Client: What is the target, and where does the binder sit?

Consultant: It is a transketolase C-terminal domain-containing protein from the Terrabacteria group, possibly just one domain of it. The site is a mostly helical surface near the end of the chain, and the binder is a 90-residue minibinder.

Client: The target sequence is: MAQEGSRGVVVAVGPMLERTLEAVAGLDLTVLYATTVVPFDGETLRTAVANAAPNVVVVEPYYEGALVPEVVHALRDVPTRIEAIGVPRRVLERYGSPAEHDAALGLSVAGIRARVVGFLG

The starting binder is: ESLMQRLARFVAEANFGEDASKEEIDENFDVIFEILDEIEAQGLSPESRERLNLIKEFGAELYALMKEEGFVEEFDSEMQILKKLVDLLQ

Here is the predicted structure of the unmutated complex.
């Protein structure tokens, strides 16, 4: 557990840890580090949510939403708000834009923080 | 109307849609950054300062990418994030 807070839990996956810590610095959020998604440590996530709040953000280096089924399963008996931040799946690939530019904005420190702040409200 | 309310209204009402010209989008961002500078000049609580800085940083990154990739619908999600951040500044 890299940071502790009371408003919710952020799961930083693999190479996203350092950027995530920078993005949520000063926010009242617990940060969990997941080195891999298989196996997913659902028990640690449940404990962290119980000690904070059922607002979960996943910051992942894959297409956005890849880890959401694991989060939903781990918290299947807890009403939980979930936000996933990852590689965009959308329109930019359709237009042939460089995937690096889309990933850079969506996964920049400012981009992650903007999504997290907007999610928490 | 406060400067923060003016910013929120402008961002909500300005045309960033697919029918906006490059010049119109450029002008819209110029207005956004001008209002942000005026808000900054007023003096802010630490929390409001932090939110303003995030709006400026994310807004600048978004605008730079829109200029590089185009000004149309591929950034609707990001524009909604910007609008949300501005609403929270109030």
């Amino acid at each position: 557990m890299a940071q502790e807070g009371s408003r919710g839990v952020v799961v930083a996956v693999g190479p996203m840890l350092e950027r995530t810590l920078e993005a949520v610095a000063g926010l009242d959020l617990t940060v969990l580090y997941a080195t891999t998604v298989v196996p997913f440590d659902g028990e640690t996530l449940r404990t962290a949510v119980a000690n904070a709040a059922p607002n979960v953000v996943v910051v992942e280096p894959y297409y956005e939403g890849a880890l959401v089924p694991e989060v939903v399963h781990a918290l299947r008996d807890v009403p939980t708000r979930i936000e996933a931040i990852g590689v965009p799946r959308r329109v930019l690939e359709r237009y042939g834009s460089p995937a690096e530019h889309d990933a850079a904005l969506g996964l920049s420190v400012a981009g992650i923080r903007a999504r997290v702040v907007g999610f928490l409200g | 109307e406060s400067l923060m309310q003016r910013l929120a209204r402008f961002v909500a009402e300005a045309n960033f849609g697919e029918d906006a010209s490059k010049e119109e989008i450029d002008e819209n961002f110029d207005v956004i950054f001008e209002i942000l500078d005026e808000i900054e000049a007023q003096g802010l609580s630490p929390e409001s300062r932090e939110r303003l800085n995030l709006i400026k940083e994310f807004g600048a990154e978004l605008y730079a990418l829109m200029k590089e990739e185009g000004f149309v619908e591929e950034f609707d999600s990001e524009m909604q994030i910007l609008k949300k951040l501005v609403d929270l500044l109030q």

How should I read the outcomes?

Consultant: Every structure is predicted, and the verdicts on binding come from scoring those interfaces, not from measurement. Each design is compared with the parent, the best so far. The starting binder lays helices 3 and 4 against the target stretch from L105 to G121.

Client: What do F58T, E68Y and E74W do? The binder's F58 rests on target L105, G111 and A114, E74 grazes target V91, and E68 has no steady contact.

Consultant: The design scores far below the parent, with no reliable placement on the target. Small, polar threonine probably leaves bare the patch that the ring covers, though the other changes may contribute.

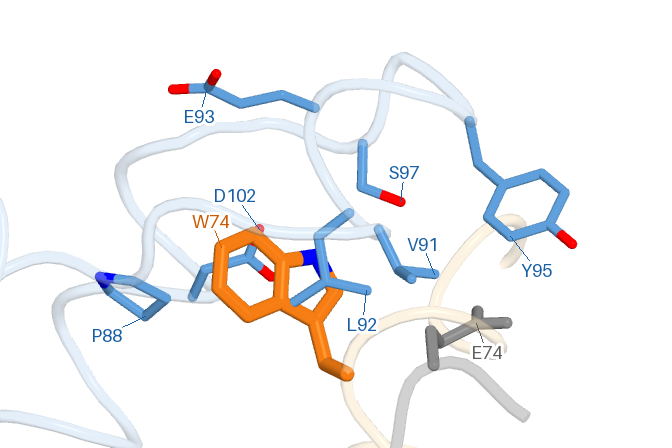
E74W overlaid on the parent's pose near target V91, L92 and Y95, with the old side chain gray, the new one orange and target residues blue. The close-ups each come from a single predicted structure, whose polar contacts are dashed; the text counts only contacts that most of the models share.

Client: And F75L, I81A and L88Y? F75 makes no lasting contact, I81 lies against target A114 and R115, and L88 against V117 and G121.

Consultant: They are predicted to impair binding severely, and the pose becomes uncertain. Alanine may leave a gap while tyrosine crowds the end of helix 4.

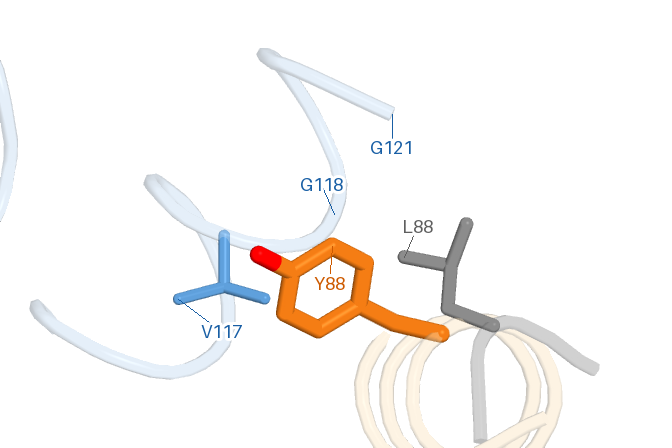
L88Y beside target V117, G118 and G121.

Client: What about E69D, E74K and L88K? E69 is clear of the target, E74 brushes V91, and L88 covers V117 and G121.

Consultant: This scores below the parent. K88 hydrogen-bonds to the target's V117 backbone and still meets G121. D69 grazes target P98, K74 grazes P88 and D102, and binder E73 reaches R90. The new hydrogen bond may not repay the lost hydrophobic packing on V117.

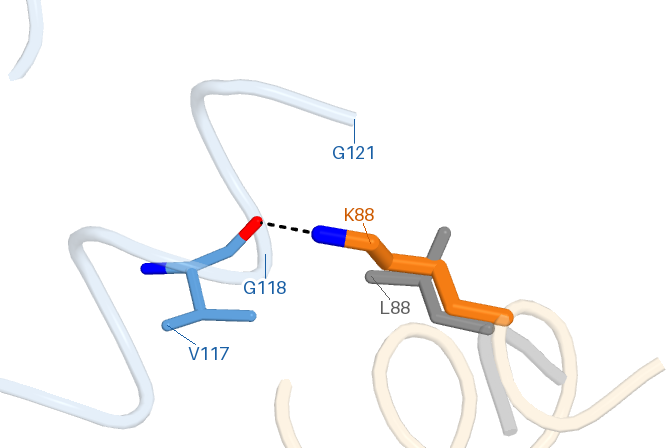
L88K with target V117, G118 and G121.

Client: Take L52H, F58H, E68A and L85V. F58 covers target L105, G111 and A114, and L85 meets A114 and V117; the others have no steady partner.

Consultant: It scores far below, and no dependable pose emerges. Histidine is more polar than phenylalanine and valine shorter than leucine, so both helices may lose nonpolar contact.

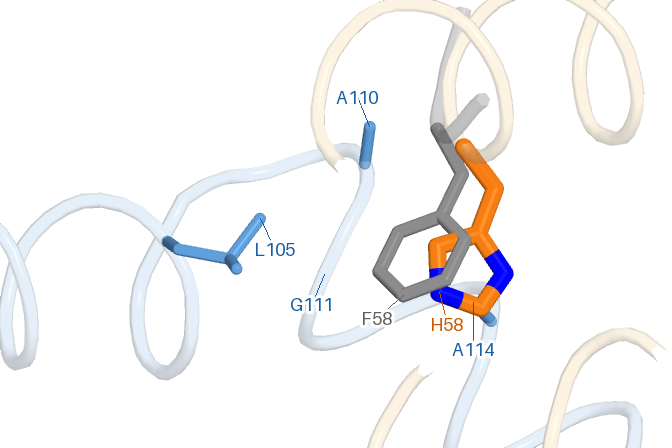
F58H on the parent's pose, near target L105, G111 and A114.

Client: How do E50R and E74D fare? E50 forms a salt bridge with target R113, and E74 just reaches V91.

Consultant: Predicted binding is greatly impaired, and the binder finds no clear position. Arginine facing R113 plausibly turns attraction into repulsion, but the shorter D74 could matter too.

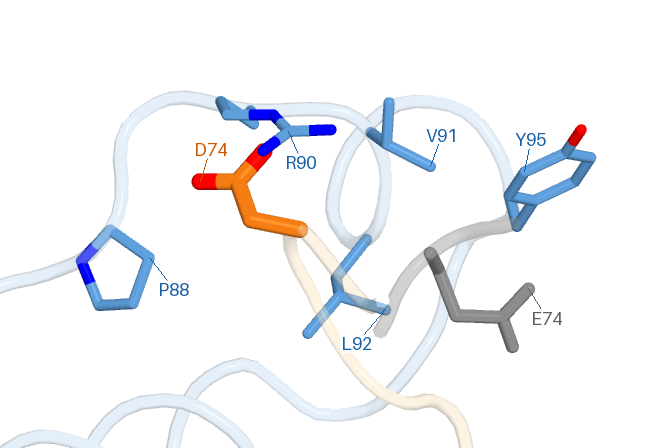
E74D on the parent's pose, near target R90, V91 and L92.

Client: Consider L54E, F58V and E78I. L54 sits against target A110, R113, A114 and V117, F58 against L105, G111 and A114, and E78 against L105.

Consultant: They score far below the parent, without a trustworthy pose. Burying a charge on a largely nonpolar patch is probably costly, as is removing the neighboring ring.

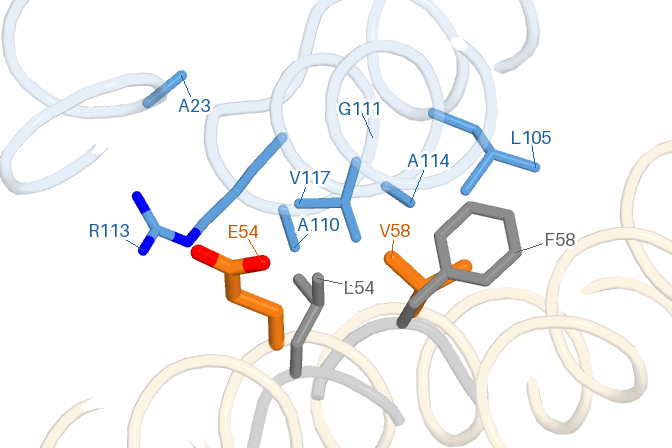
L54E and F58V on the parent's pose, facing target A110, G111, A114 and V117.

Client: What of F58Y and E73D? F58 touches target L105, G111 and A114, while E73 has no regular contact.

Consultant: The pair is predicted to improve binding, and this becomes the parent. Y58 keeps G111 and A114 but leaves L105, and D73 has no steady partner. A flat ring suits the surface left open by glycine and alanine, yet these contacts don't explain the gain.

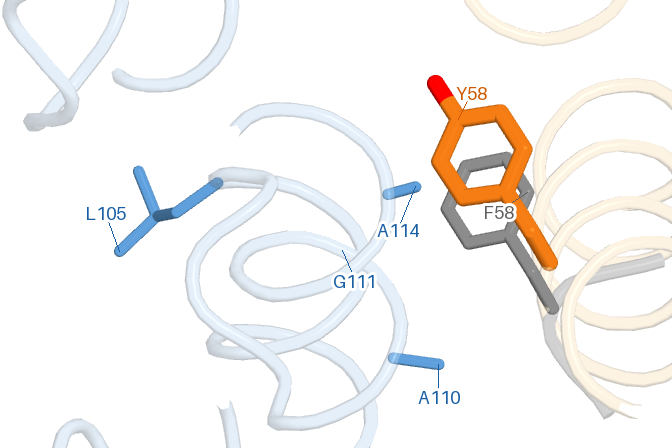
F58Y by target L105, G111 and A114.

Client: Then N53D, Y58F, L65A and I81T? Y58 lies on target G111 and A114, and I81 on A114 and R115. N53 and L65 now lack steady contacts.

Consultant: This scores above the parent, and all four changes carry forward. F58 and T81 keep the same partners, D53 and A65 have none, and the salt bridge from binder E50 to R113 disappears. Added negative charge might suit this arginine-rich site, but no change is isolated.

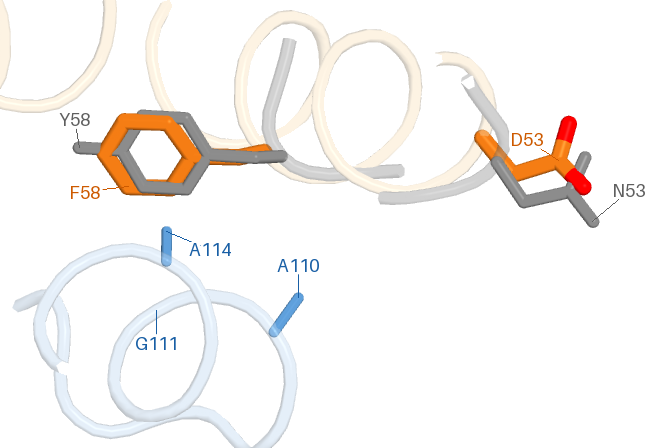
Y58F and N53D, with target A110, G111 and A114.

Client: How about L54I, F58L, E78Q and L88K? L54 now touches target A110, R113 and V117, F58 touches G111 and A114, and L88 touches V117 and G121. E78 is free.

Consultant: They are predicted to impair binding sharply. The pose shifts: I54 trades A110 for A114, L58 loses G111, K88 loses V117, and binder E57 leaves A110. Q78 hydrogen-bonds to the target backbone at A104 and G106, and the E50 bridge returns, but these gains apparently cannot replace the original packing.

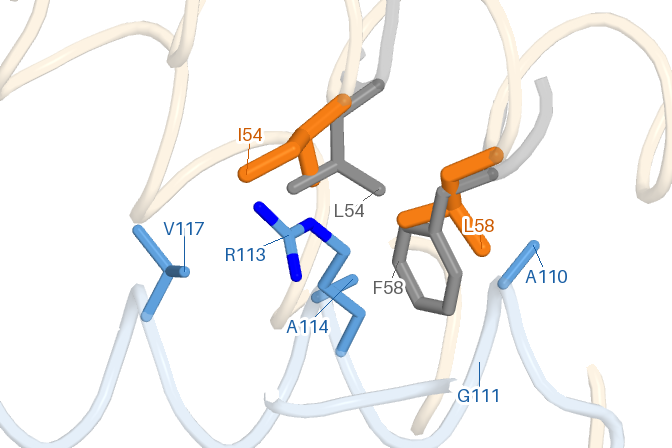
L54I and F58L against target A110, G111, A114 and V117.

Client: And L54V, E61Q, E78D and L88M? L54 meets target A110, R113 and V117, E61 hydrogen-bonds to S108, L88 meets V117 and G121, and E78 has no partner.

Consultant: The result scores far below the parent. V54 holds R113 and A114 but misses A110 and V117. Q61 keeps the S108 bond, D78 reaches L105, and M88 adds G118. Despite further polar contacts elsewhere, valine may fill the center poorly.

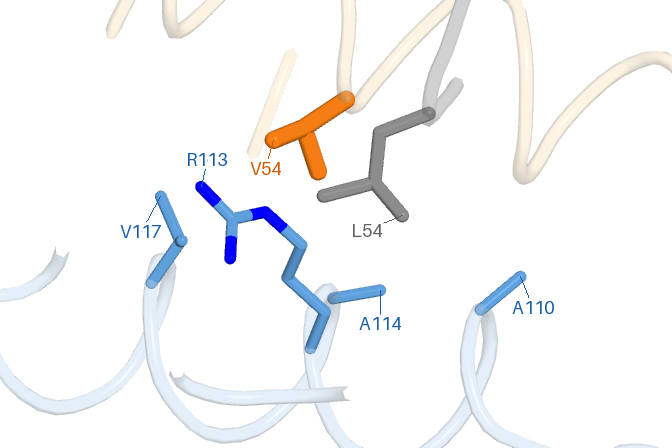
L54V near target A110, R113, A114 and V117.

Client: What happens with F58N, D73E and K84D? F58 covers target G111 and A114, D73 skims R90, and K84 leans on G118.

Consultant: Modelled binding is badly impaired, leaving the placement unresolved. Asparagine lacks the broad nonpolar face of a ring, and aspartate may be too short to reach G118.

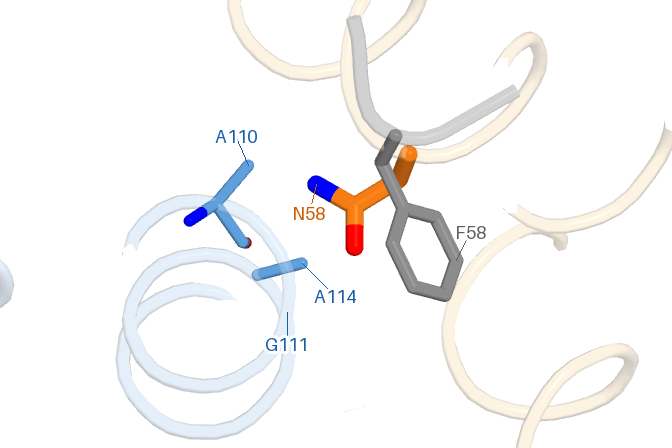
F58N on the parent's pose, above target A110, G111 and A114.

Client: Suppose E57R, E61T, F75I and L88F. E57 rests on target A110, E61 bonds to S108, F75 brushes R90, and L88 contacts V117 and G121.

Consultant: That scores far below the parent and yields no convincing pose. Threonine may fall short of S108, and arginine brings positive charge toward an already positive surface.

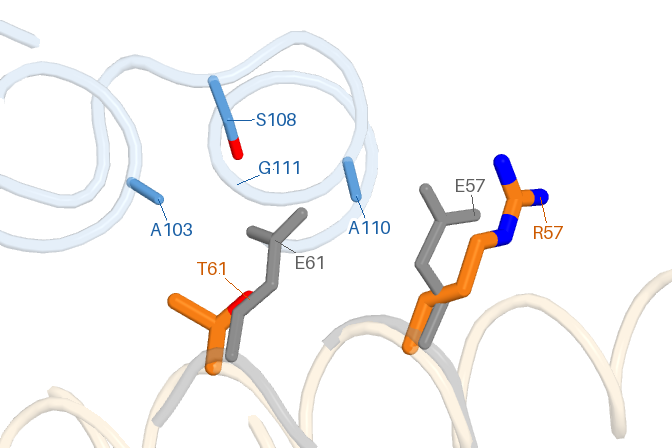
E57R and E61T on the parent's pose, near target S108 and A110.

Client: What about L54F, E61I, E69D and K84E? L54 lies on target A110, R113 and V117, E61 bonds to S108, K84 touches G118, and E69 is unengaged.

Consultant: Again the prediction is of heavily impaired binding, with an uncertain pose. Isoleucine's side chain cannot hydrogen-bond to S108, and phenylalanine may be too bulky at 54.

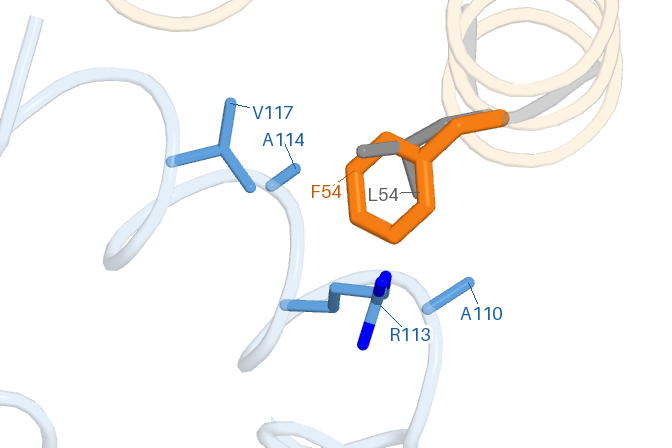
L54F on the parent's pose, against target A110, R113, A114 and V117.

Client: And K56R with F58Y? K56 has no steady contact, and F58 sits on target G111 and A114.

Consultant: It scores about level with the parent, which stays. Y58 adds L105, while R56 remains uninvolved. Either ring seems able to cover this patch.

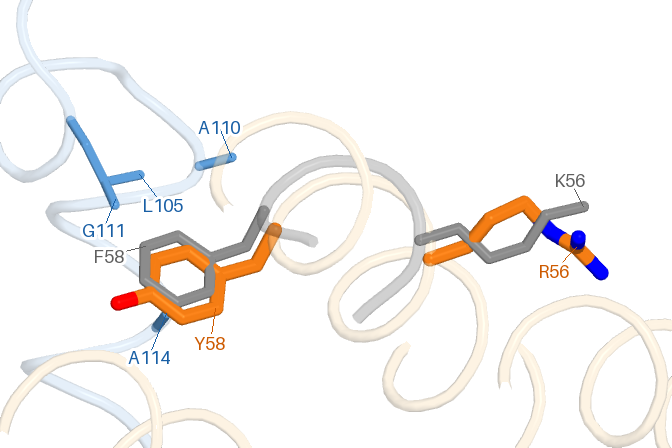
F58Y and K56R, with target L105, G111 and A114.

Client: How do L54V, A65S, D73T and F75P do? L54 contacts target A110, R113 and V117, D73 and F75 graze R90, and A65 has no partner.

Consultant: They score below the parent. In a shifted pose, V54 swaps A110 for A114, S65 skims A103 and A104, T73 skims R90 and A104, and P75 loses contact. The E50 bridge returns, but binder K84 nears target R81, a like charge. Altered packing or a reshaped loop could be responsible.

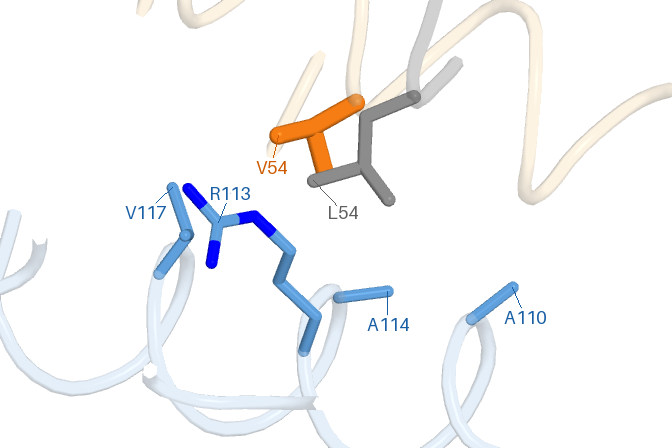
L54V facing target A110, R113, A114 and V117.

Client: What of L54V, E61K, E69K and E74D? L54 meets target A110, R113 and V117, E61 bonds to S108, E74 brushes R90, and E69 is free.

Consultant: A large impairment of binding is predicted, and no pose is credible. Alongside the smaller residue at 54, turning acids into lysines may repel the target's arginines.

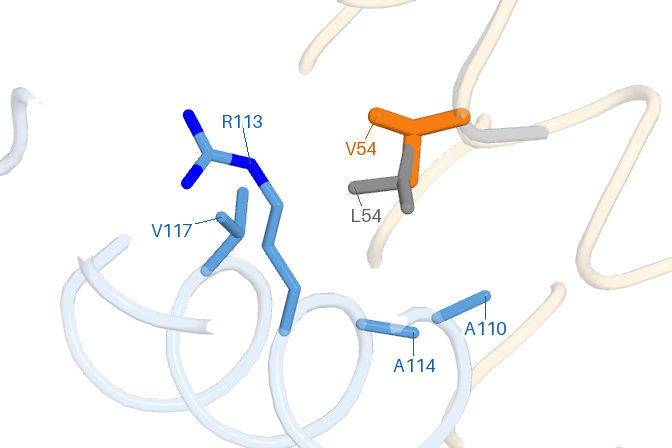
L54V on the parent's pose, by target A110, R113, A114 and V117.

Client: Take E1S, F29W and F58Y. Only F58 steadily touches the target, at G111 and A114.

Consultant: This scores above the parent and replaces it. Y58 keeps both partners, while S1 and W29 stay off the interface. Since F58Y with K56R makes no clear difference, the distant changes may help, perhaps through the binder's fold; the contacts offer no explanation.

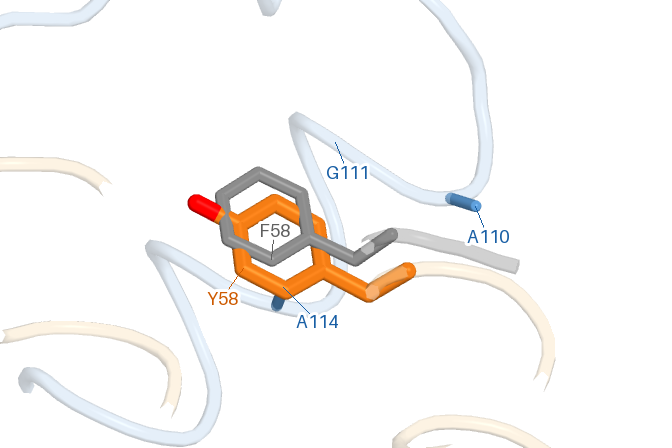
F58Y over target A110, G111 and A114.

Client: And K22D, Y58F and F75T? K22 is away from the target, Y58 covers G111 and A114, and F75 grazes R90.

Consultant: These are predicted to impair binding, so the parent stays. F58 keeps the same partners, and neither D22 nor T75 has any. Phenylalanine serves well at 58 in earlier parents, so the cost may come from losing the ring at 75 or from K22D.

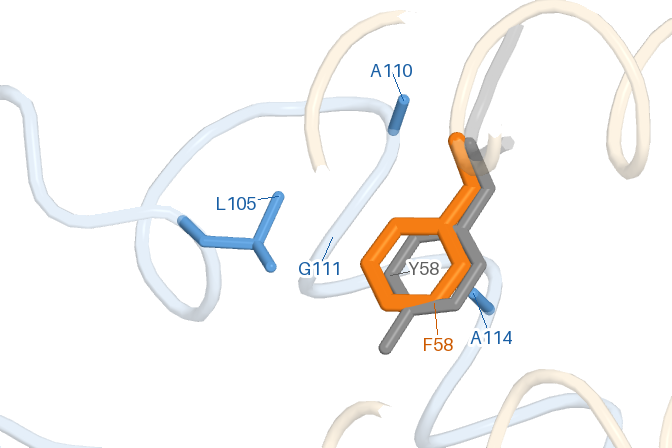
Y58F next to target L105, G111 and A114.

Client: Which design is best overall?

Consultant: The one carrying E1S, F29W, N53D, F58Y, L65A, E73D and I81T. It scores far above the start, with a confidently predicted interface.

Its sequence is: SSLMQRLARFVAEANFGEDASKEEIDENWDVIFEILDEIEAQGLSPESRERLDLIKEYGAELYAAMKEEGFVDEFDSEMQTLKKLVDLLQ

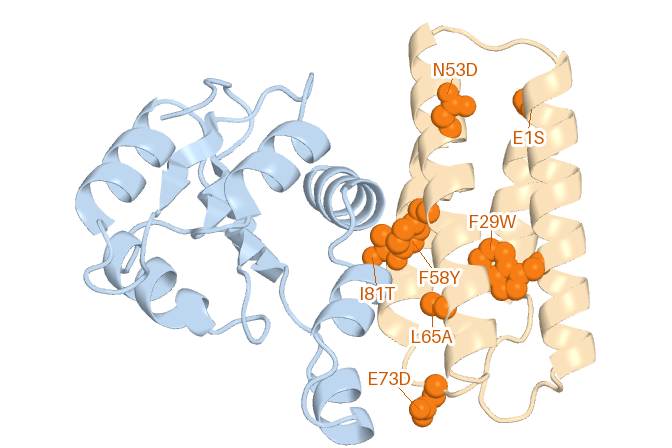
The final complex, target pale blue and binder pale orange, with side chains that differ from the start as orange spheres.

Client: So what does this target want?

Consultant: The predictions favor nonpolar cover for its helix from A110 to G118. On the binder, that means leucine at 54, phenylalanine or tyrosine at 58 over target G111 and A114, and leucines at 85 and 88 around V117. Threonine suffices at 81, and K84 rests on G118.

Acids suit the rim. In the best design, binder E57 lies on A110, E61 hydrogen-bonds to S108, E69 and E78 form salt bridges with R94 and R90, and E74 bonds to R90 through backbone. The E50 bridge appears dispensable.

The predictions favor avoiding smaller side chains at 58, replacements for L54, E61, F75 or L88, and new positive charge near the target's arginines. These changes always come with others, so each warning is an inference from the pattern.